Student: What is the target, and where does the binder sit?

Tutor: It is a tail protein from a viral metagenome, possibly just one domain. The site spans a helical stretch and neighbouring strands and loops. Every structure and binding outcome here is a computer prediction, not a measurement.

Student: The target sequence is: MFSRAHRHVVNARFPEVIHVDASVRIAQDTLGAVALSMPVFPAVASTSTSDSTEIAFYGDGRNETIYLSPSAPTTVISVSGTVEGYVKTIVAGNGNLTIRRNSDILLNQPTANPDFAMAENDVLKLLCIADGKVQEITRVIALA

The starting 74-residue minibinder is: QPNYILLTDPEDRARNREGDALARRIREAGRVSPEAVAEALELAAQMSPEQARHFLEQVRSVLQEIAERARRAQ

Predicted starting complex, target first:
């Protein structure tokens, strides 16, 4: 996804465009150097139960499917990286995932019974309606 | 690499909200200043490496969007 252009092939005609492009390139190089200096560790499956998990999406995926297989029972209570109009589709990779309806996660179910306990291969399609807010478009309950 | 991270620590979730707000301000401004870069680096320094990487890549994605928009205005 990340890309840098080293040449200004089409840059000579609009000084304001060249200035914005250069500002962005300098900022991207600075932030990239910091990101590359951070250690990368292999993912280690967590054995801890969590009832207060947030899914932080990457904000550049306008229409993404993510496969979520928590290693221990996990209840999602918040989301982030949600750009208005984007669609995030969650597929449960096992039976450990629960999504909880609240003011930020508007599932199509009553607030008195807020938990969607997803079975393996269940699907939840979410519309990002604001920062940190999603609304259920549809769900699919997998046939065993 | 998964295209999401999971945050279970309340302090990490709060820092993530601060990161989202900064990224939104940059997107809405339509340009990036040295002050905004410094703010991003200060916030990333308070995060775990995995969260910082996610946040910095989010900001870089916003910067790419700004550059692409400017190029199309030609």
């Amino acid at each position: 996804m990340f890309s840098r252009a080293h040449r200004h092939v089409v840059n000579a005609r609009f000084p304001e465009v060249i200035h914005v492009d250069a500002s962005v390139r300098i900022a991207q190089d600075t932030l990239g150097a910091v990101a590359l200096s951070m250690p990368v560790f292999p993912a280690v499956a967590s054995t801890s139960t969590s009832d207060s998990t947030e899914i932080a999406f990457y904000g550049d995926g306008r229409n993404e499917t993510i496969y979520l297989s928590p290693s221990a029972p996990t209840t999602v209570i918040s989301v982030s990286g949600t750009v208005e109009g984007y669609v995030k589709t969650i597929v449960a990779g096992n039976g450990n995932l629960t999504i909880r309806r609240n003011s930020d996660i508007l599932l199509n179910q009553p607030t008195a019974n807020p938990d969607f306990a997803m079975a393996e291969n269940d699907v939840l399609k979410l519309l990002c309606i604001a920062d940190g807010k999603v609304q259920e478009i549809t769900r699919v309950i997998a046939l065993a | 690499q998964p295209n999401y991270i999971l945050l279970t620590d309340p302090e990490d979730r709060a820092r993530n909200r601060e990161g989202d707000a900064l990224a939104r301000r940059i997107r809405e401004a339509g340009r990036v200043s040295p002050e905004a870069v410094a703010e991003a680096l200060e916030l990333a320094a308070q995060m775990s490496p995995e969260q910082a990487r996610h946040f910095l890549e989010q900001v870089r994605s916003v910067l790419q969007e700004i550059a692409e928009r400017a190029r199309r205005a030609q």

How do they meet?

Tutor: The binder's strand pairs with target Glu54 and Ala56, its first helix makes polar contacts nearby, and its other helices lie along the target's helical stretch. Each variant is compared with the baseline, the best design so far.

Student: Is p.Asn3Leu deleterious to binding?

Tutor: Yes, severely so in the prediction. Binder Asn3, just before the strand, hydrogen-bonds to target Glu64 and the Tyr58 backbone. Leucine lacks its polar amide, but the variant has no reliable pose, so the cause is uncertain.

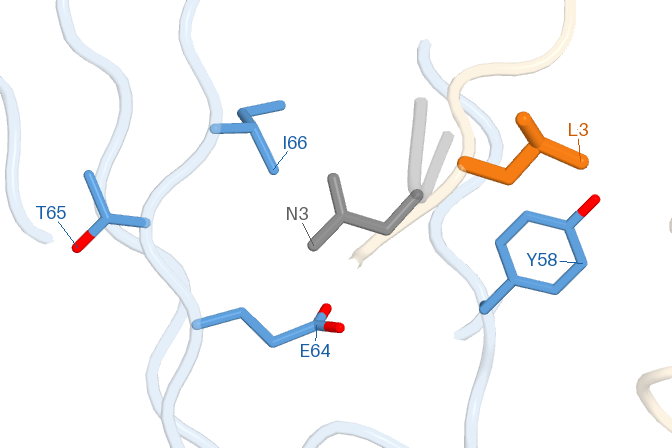
p.Asn3Leu overlaid on the earlier pose near target Tyr58, Glu64 and Ile66, with the old side chain gray, the new orange and target residues blue. Dashes in these pictures mark polar contacts in a single prediction; the discussion ignores those that don't recur across predictions.

Student: Does p.Asp20Gln/p.His54Trp sacrifice binding strength?

Tutor: No, predicted strength is about preserved. In the first helix, Asp20 only grazes the target, whereas Gln20 hydrogen-bonds to the target's Phe57 backbone. In the third, Trp54 still touches target Tyr58 but loses histidine's hydrogen bonds to the Ala56 and Phe57 backbone. Gain and loss may cancel, and the baseline stays.

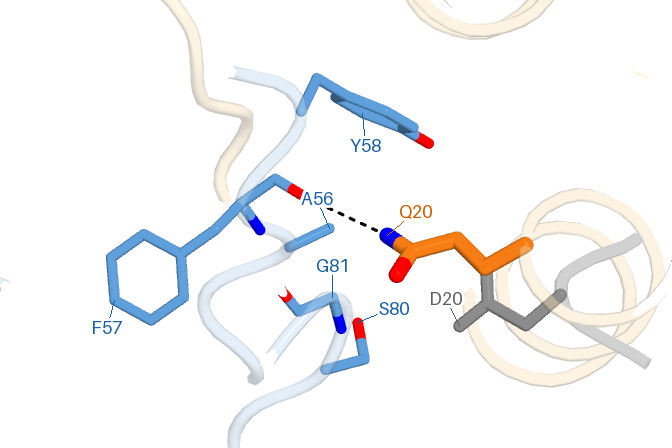
p.Asp20Gln near target Phe57, Tyr58 and Ser80.

Student: Suppose p.Ile5Tyr were introduced. What would happen to binding?

Tutor: It would probably weaken drastically. Binder Ile5 pairs backbone to backbone with target Ala56 and packs against it. Tyrosine yields no dependable pose; perhaps its ring crowds the paired strands.

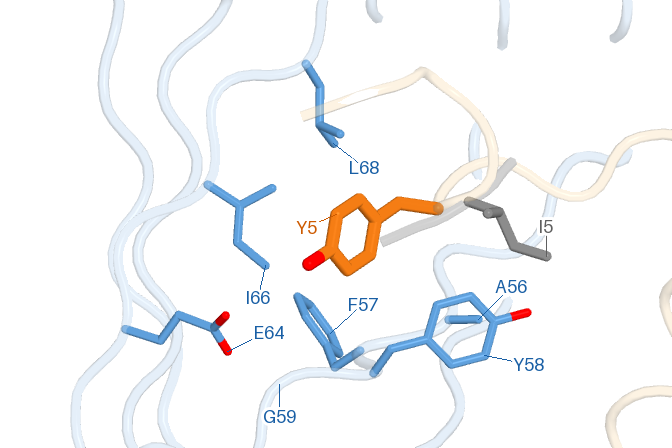
p.Ile5Tyr near target Ala56, Phe57 and Tyr58.

Student: I'm thinking about p.Tyr4Trp/p.Leu6Lys. Worth it?

Tutor: Probably not; binding is predicted to fall steeply. On the binder strand, Tyr4 rests against target Phe57, Ile66 and Leu68, and Leu6 against Thr53, Ile55 and Leu68. No convincing pose remains. Either a larger ring or a charge could spoil this hydrophobic patch.

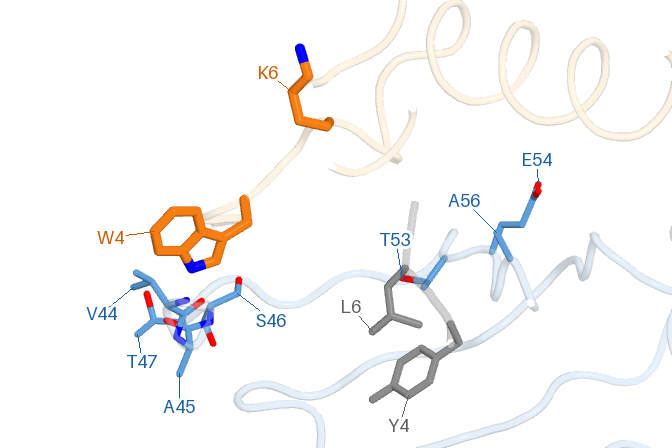
p.Tyr4Trp/p.Leu6Lys overlaid on the earlier pose near target Thr53, Glu54 and Ala56.

Student: Quick question: does p.Asp20Gln/p.Gln58Leu make it bind better?

Tutor: Yes, predicted binding goes up. Gln20 again reaches the target's Phe57 backbone. In the third helix, Gln58 has no lasting contact, while Leu58 lies against target Tyr58. A longer hydrogen-bond donor and a greasy partner for the ring could both help. The pair enters the baseline.

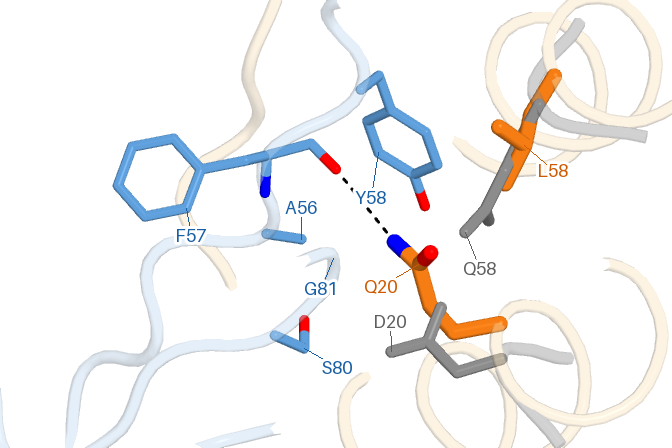
p.Asp20Gln/p.Gln58Leu near target Phe57, Tyr58 and Ser80.

Student: Is p.Asn16Tyr/p.Arg17Ala deleterious?

Tutor: Yes, strongly, according to the prediction. In the first helix, Asn16 hydrogen-bonds to target Glu54, Tyr58 and Ser80, and Arg17 forms a salt bridge with Glu54. Tyr16 merely packs against Ala56, and Ala17 makes no stable contact. The lost polar network is a plausible cause, with neither mutation isolated.

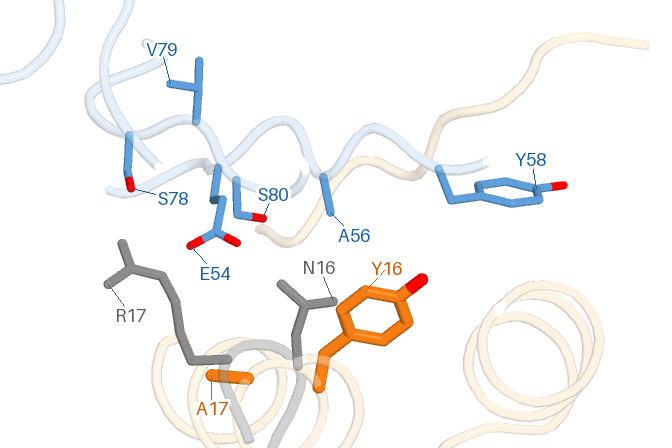
p.Asn16Tyr/p.Arg17Ala near target Glu54, Ala56 and Ser80.

Student: Does p.Asn3Phe/p.Leu56Met sacrifice strength?

Tutor: Yes, predicted strength drops. Phe3 retains the baseline's backbone bonds to target Tyr58 and Gly59. In the third helix, Leu56 touches target Val34, Ala35 and Met38, while Met56 shifts to Leu31 and Val34. Branched leucine may fit better, though Phe3 could also contribute.

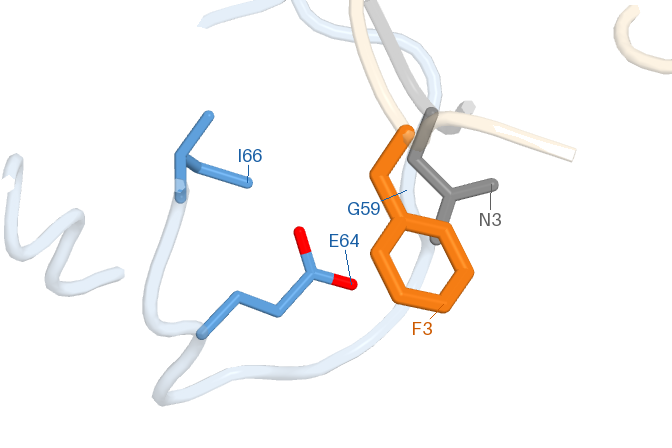
p.Asn3Phe near target Gly59, Glu64 and Ile66.

Student: Suppose p.Leu63Tyr were introduced. What then?

Tutor: Probably little change in binding. This third-helix position trades target Val24 and Gln28 for Leu31, keeping Ala27, while binder Gln64 gains a hydrogen bond to Gln28. The surface seems to accept a ring without rewarding it, so Leu63 stays.

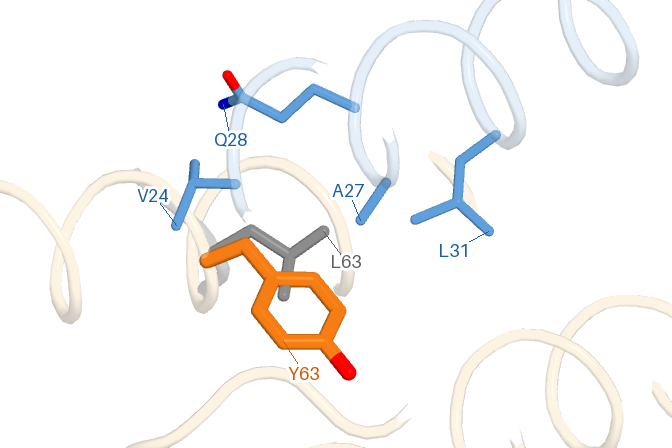
p.Leu63Tyr near target Val24, Ala27, Gln28 and Leu31.

Student: What about p.Asn16Gly/p.Arg60Ile? Worth it?

Tutor: Probably, yes; a gain in binding is predicted. Gly16 gives up asparagine's hydrogen bonds, so those appear dispensable. In the third helix, Ile60 loses arginine's side-chain bond to the target's Gln28 backbone, keeps its own backbone bond, and packs against Gln28 and Leu31. A compact hydrophobe may suit that surface, but the credit cannot be divided. Both join the baseline.

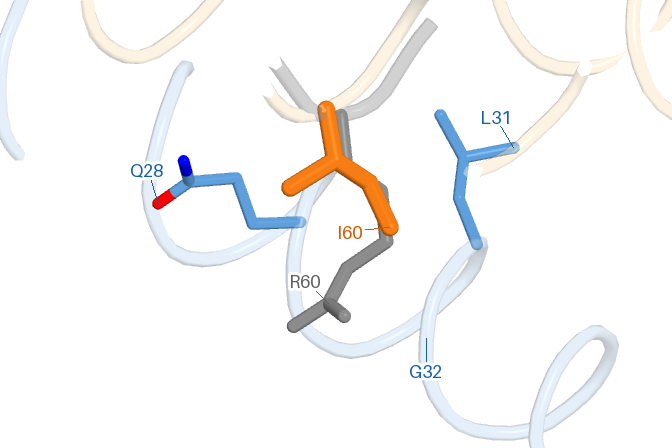
p.Arg60Ile near target Gln28, Leu31 and Gly32.

Student: Does p.Gln20Glu/p.Leu41Lys make it bind better?

Tutor: No, it is predicted to bind much worse. Glutamate cannot donate Gln20's hydrogen bond to the target's Phe57 backbone, and turns to Ser80 and Gly81. In the second helix, Leu41 covers target Leu31 and Val34, which Lys41 hardly reaches. Both new charges may be poorly placed.

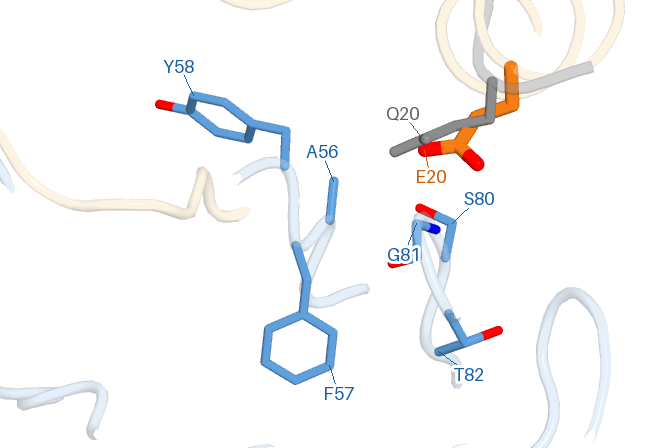
p.Gln20Glu near target Phe57, Ser80 and Gly81.

Student: Is p.Pro49Ala/p.Gln51Glu deleterious?

Tutor: Yes, in the prediction. At the start of the third helix, Ala49 touches target Phe41 as proline does, and Glu51 hydrogen-bonds to target Tyr58, which glutamine only brushes. These contacts don't explain the decline.

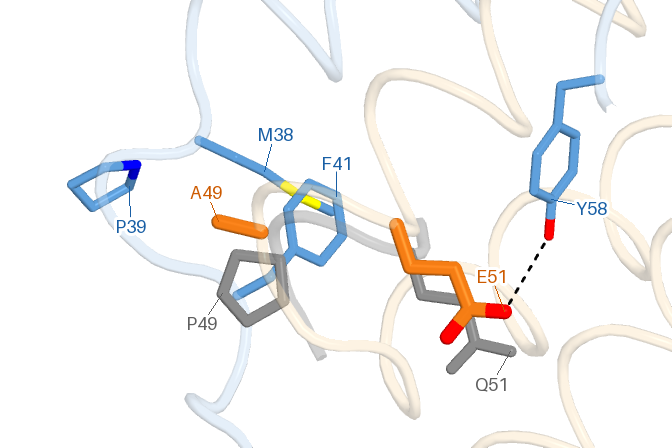
p.Pro49Ala/p.Gln51Glu near target Pro39, Phe41 and Tyr58.

Student: Does p.Phe55Trp/p.Gln74His sacrifice strength?

Tutor: Yes, modelled strength is reduced. In the third helix, Trp55 packs against target Tyr58, which Phe55 scarcely meets, and terminal residue 74 moves from target Val17 to Phe14. Binder Tyr4 also loses target Phe57, so the added bulk may disturb the strand.

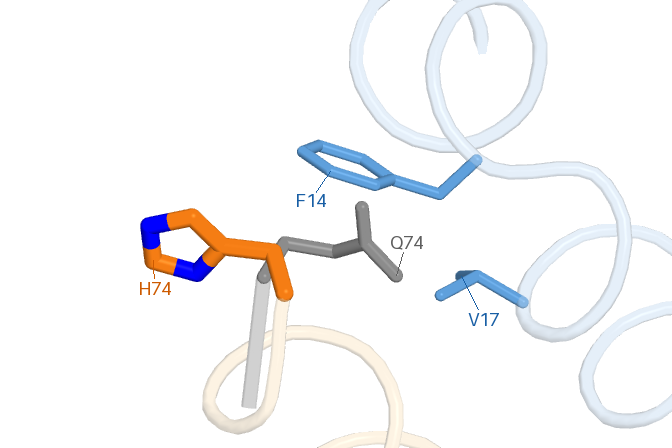
p.Gln74His near target Phe14 and Val17.

Student: Suppose p.Arg17His/p.Ala52Leu were introduced. What happens to binding?

Tutor: It would probably weaken greatly. His17 replaces the salt bridge to target Glu54 with a hydrogen bond. In the third helix, Leu52 touches target Met38 as alanine does, but binder Leu41 loses Val34 and binder Glu50 loses Phe41. Lost charge, crowding or both could be responsible.

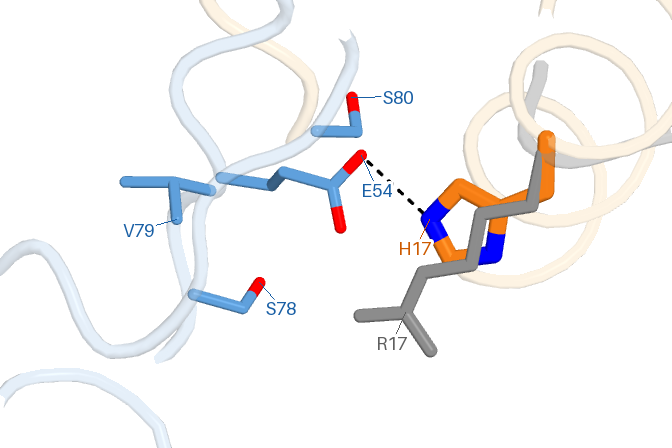
p.Arg17His near target Glu54 and Ser80.

Student: I'm considering p.Glu50Asp/p.Ala52Phe. Worth it?

Tutor: Probably not; a large fall in binding is predicted. The shorter Asp50 loses glutamate's contact with target Phe41. Phe52 still meets Met38, but farther along the helix, Ile60 loses target Gln28. Both variants enlarging Ala52 fare badly, suggesting limited room, though each carries another mutation.

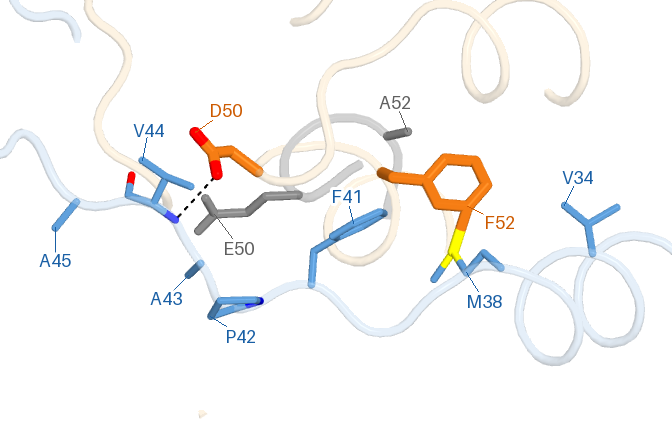
p.Glu50Asp/p.Ala52Phe near target Met38 and Phe41.

Student: Does p.Ser61Asn/p.Gln74Leu make it bind better?

Tutor: No, predicted binding stays about the same. In the third helix, Asn61 loses serine's hydrogen bond to target Asp60, while Leu74 adds target Arg13 and Phe14 to its Val17 contact. These may offset each other or matter little. Neither is kept.

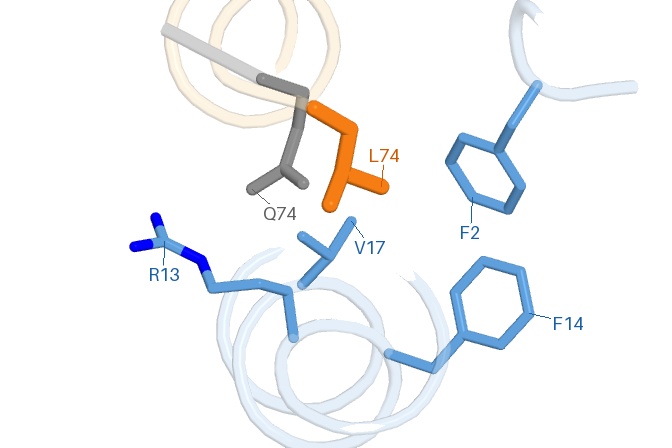
p.Gln74Leu near target Arg13, Phe14 and Val17.

Student: Is p.Ala40Val deleterious?

Tutor: No, it is predicted to be neutral. In the second helix, valine packs against target Leu31, which alanine only skims, but binder Val37 loses that same partner. The packing seems merely redistributed, and Ala40 stays.

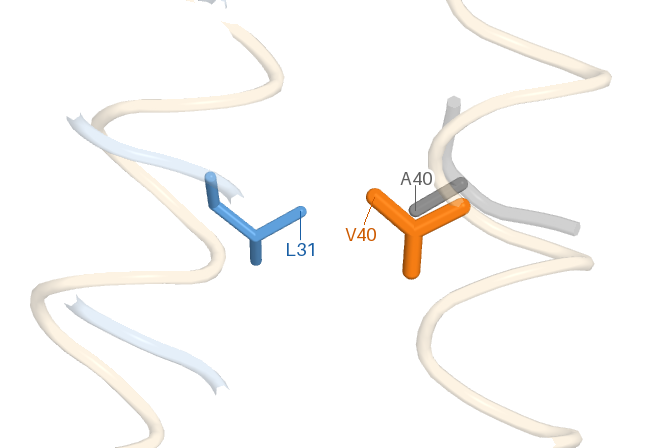
p.Ala40Val beside target Leu31.

Student: Does p.Tyr4Asp sacrifice strength?

Tutor: Yes, a great deal of predicted strength is lost, with no trustworthy pose left. Binder Tyr4 covers target Phe57, Ile66 and Leu68 and hydrogen-bonds to the Tyr67 backbone. Small, charged aspartate is a poor substitute on such a patch, and this lone mutation marks Tyr4 as a likely anchor.

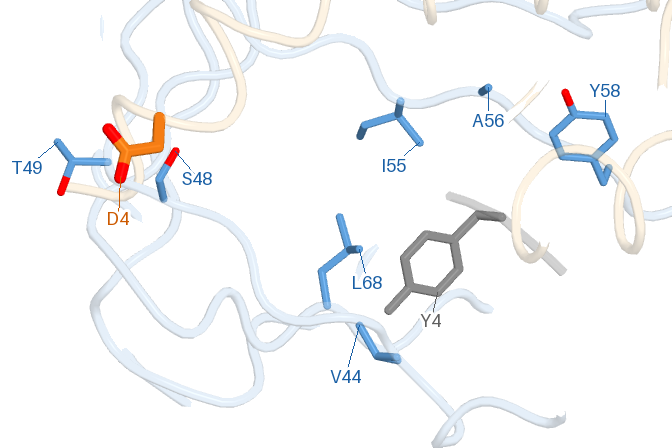
p.Tyr4Asp overlaid on the earlier pose near target Ile55, Tyr58 and Leu68.

Student: Suppose p.Asn3Arg/p.Arg17Gln were introduced. What then?

Tutor: Binding would probably weaken. Arg3 preserves the backbone bonds to target Tyr58 and Gly59, but neutral Gln17 loses the salt bridge and barely reaches target Glu54. Every variant replacing Arg17 does worse, which points to that bridge, although Arg17 is never changed alone.

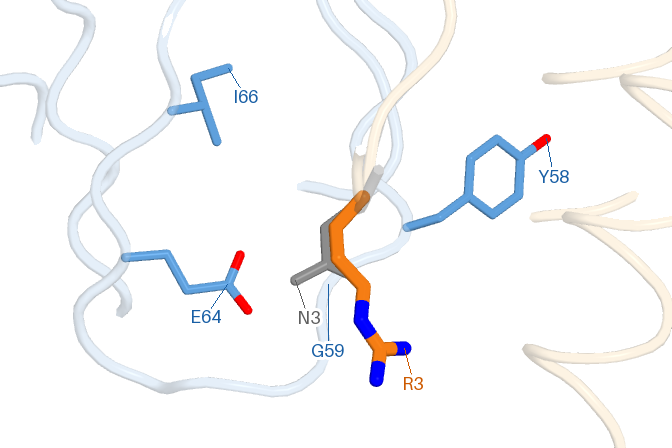
p.Asn3Arg near target Tyr58, Gly59 and Glu64.

Student: What about p.His54Trp alone? Worth it?

Tutor: Probably, yes; binding is predicted to improve. In this baseline, binder His54 only packs against target Tyr58, whereas the broader Trp54 covers Ala56 too. Binder Arg27 gains a hydrogen bond to the target's Gly59 backbone as Asn3 loses its own. Unlike in the earlier pairing, histidine has no backbone bonds to give up, which may explain the difference. Trp54 is kept.

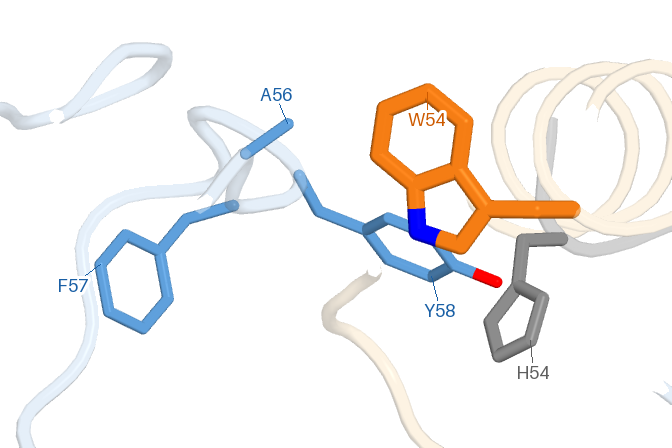
p.His54Trp near target Ala56, Phe57 and Tyr58.

Student: Which design is best overall?

Tutor: That one, carrying p.Asn16Gly/p.Asp20Gln/p.His54Trp/p.Gln58Leu/p.Arg60Ile. It is predicted to bind far better than the start, with a confidently modelled interface.

Its sequence is: QPNYILLTDPEDRARGREGQALARRIREAGRVSPEAVAEALELAAQMSPEQARWFLELVISVLQEIAERARRAQ

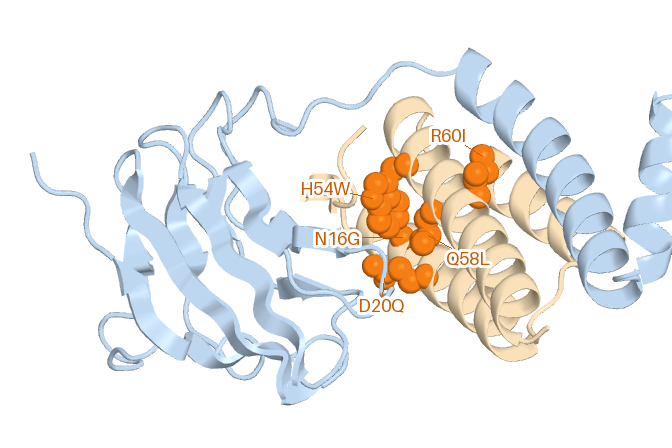
The final complex, with the target pale blue, the binder pale orange and the side chains changed from the start as orange spheres.

Student: So what does this target want from a binder?

Tutor: The predictions favor a strand paired with target Glu54 and Ala56, keeping Ile5, with Tyr4 and Leu6 on the hydrophobic patch around target Leu68. In the first helix, they favor positive Arg17 opposite target Glu54 and a neutral donor, Gln20, at the Phe57 backbone. Target Tyr58 suits nonpolar partners, binder Trp54 and Leu58. The target's helical stretch suits aliphatic Leu41, Leu56 and Ile60, with small Ala52 beside target Met38.

They disfavor replacing Asn3, adding bulk at binder positions 5 or 52, putting charges on the hydrophobic patches, and losing the Arg17 salt bridge. Several of these lessons rest on paired mutations, and extra contact alone, as at positions 40 and 74, brings no predicted gain.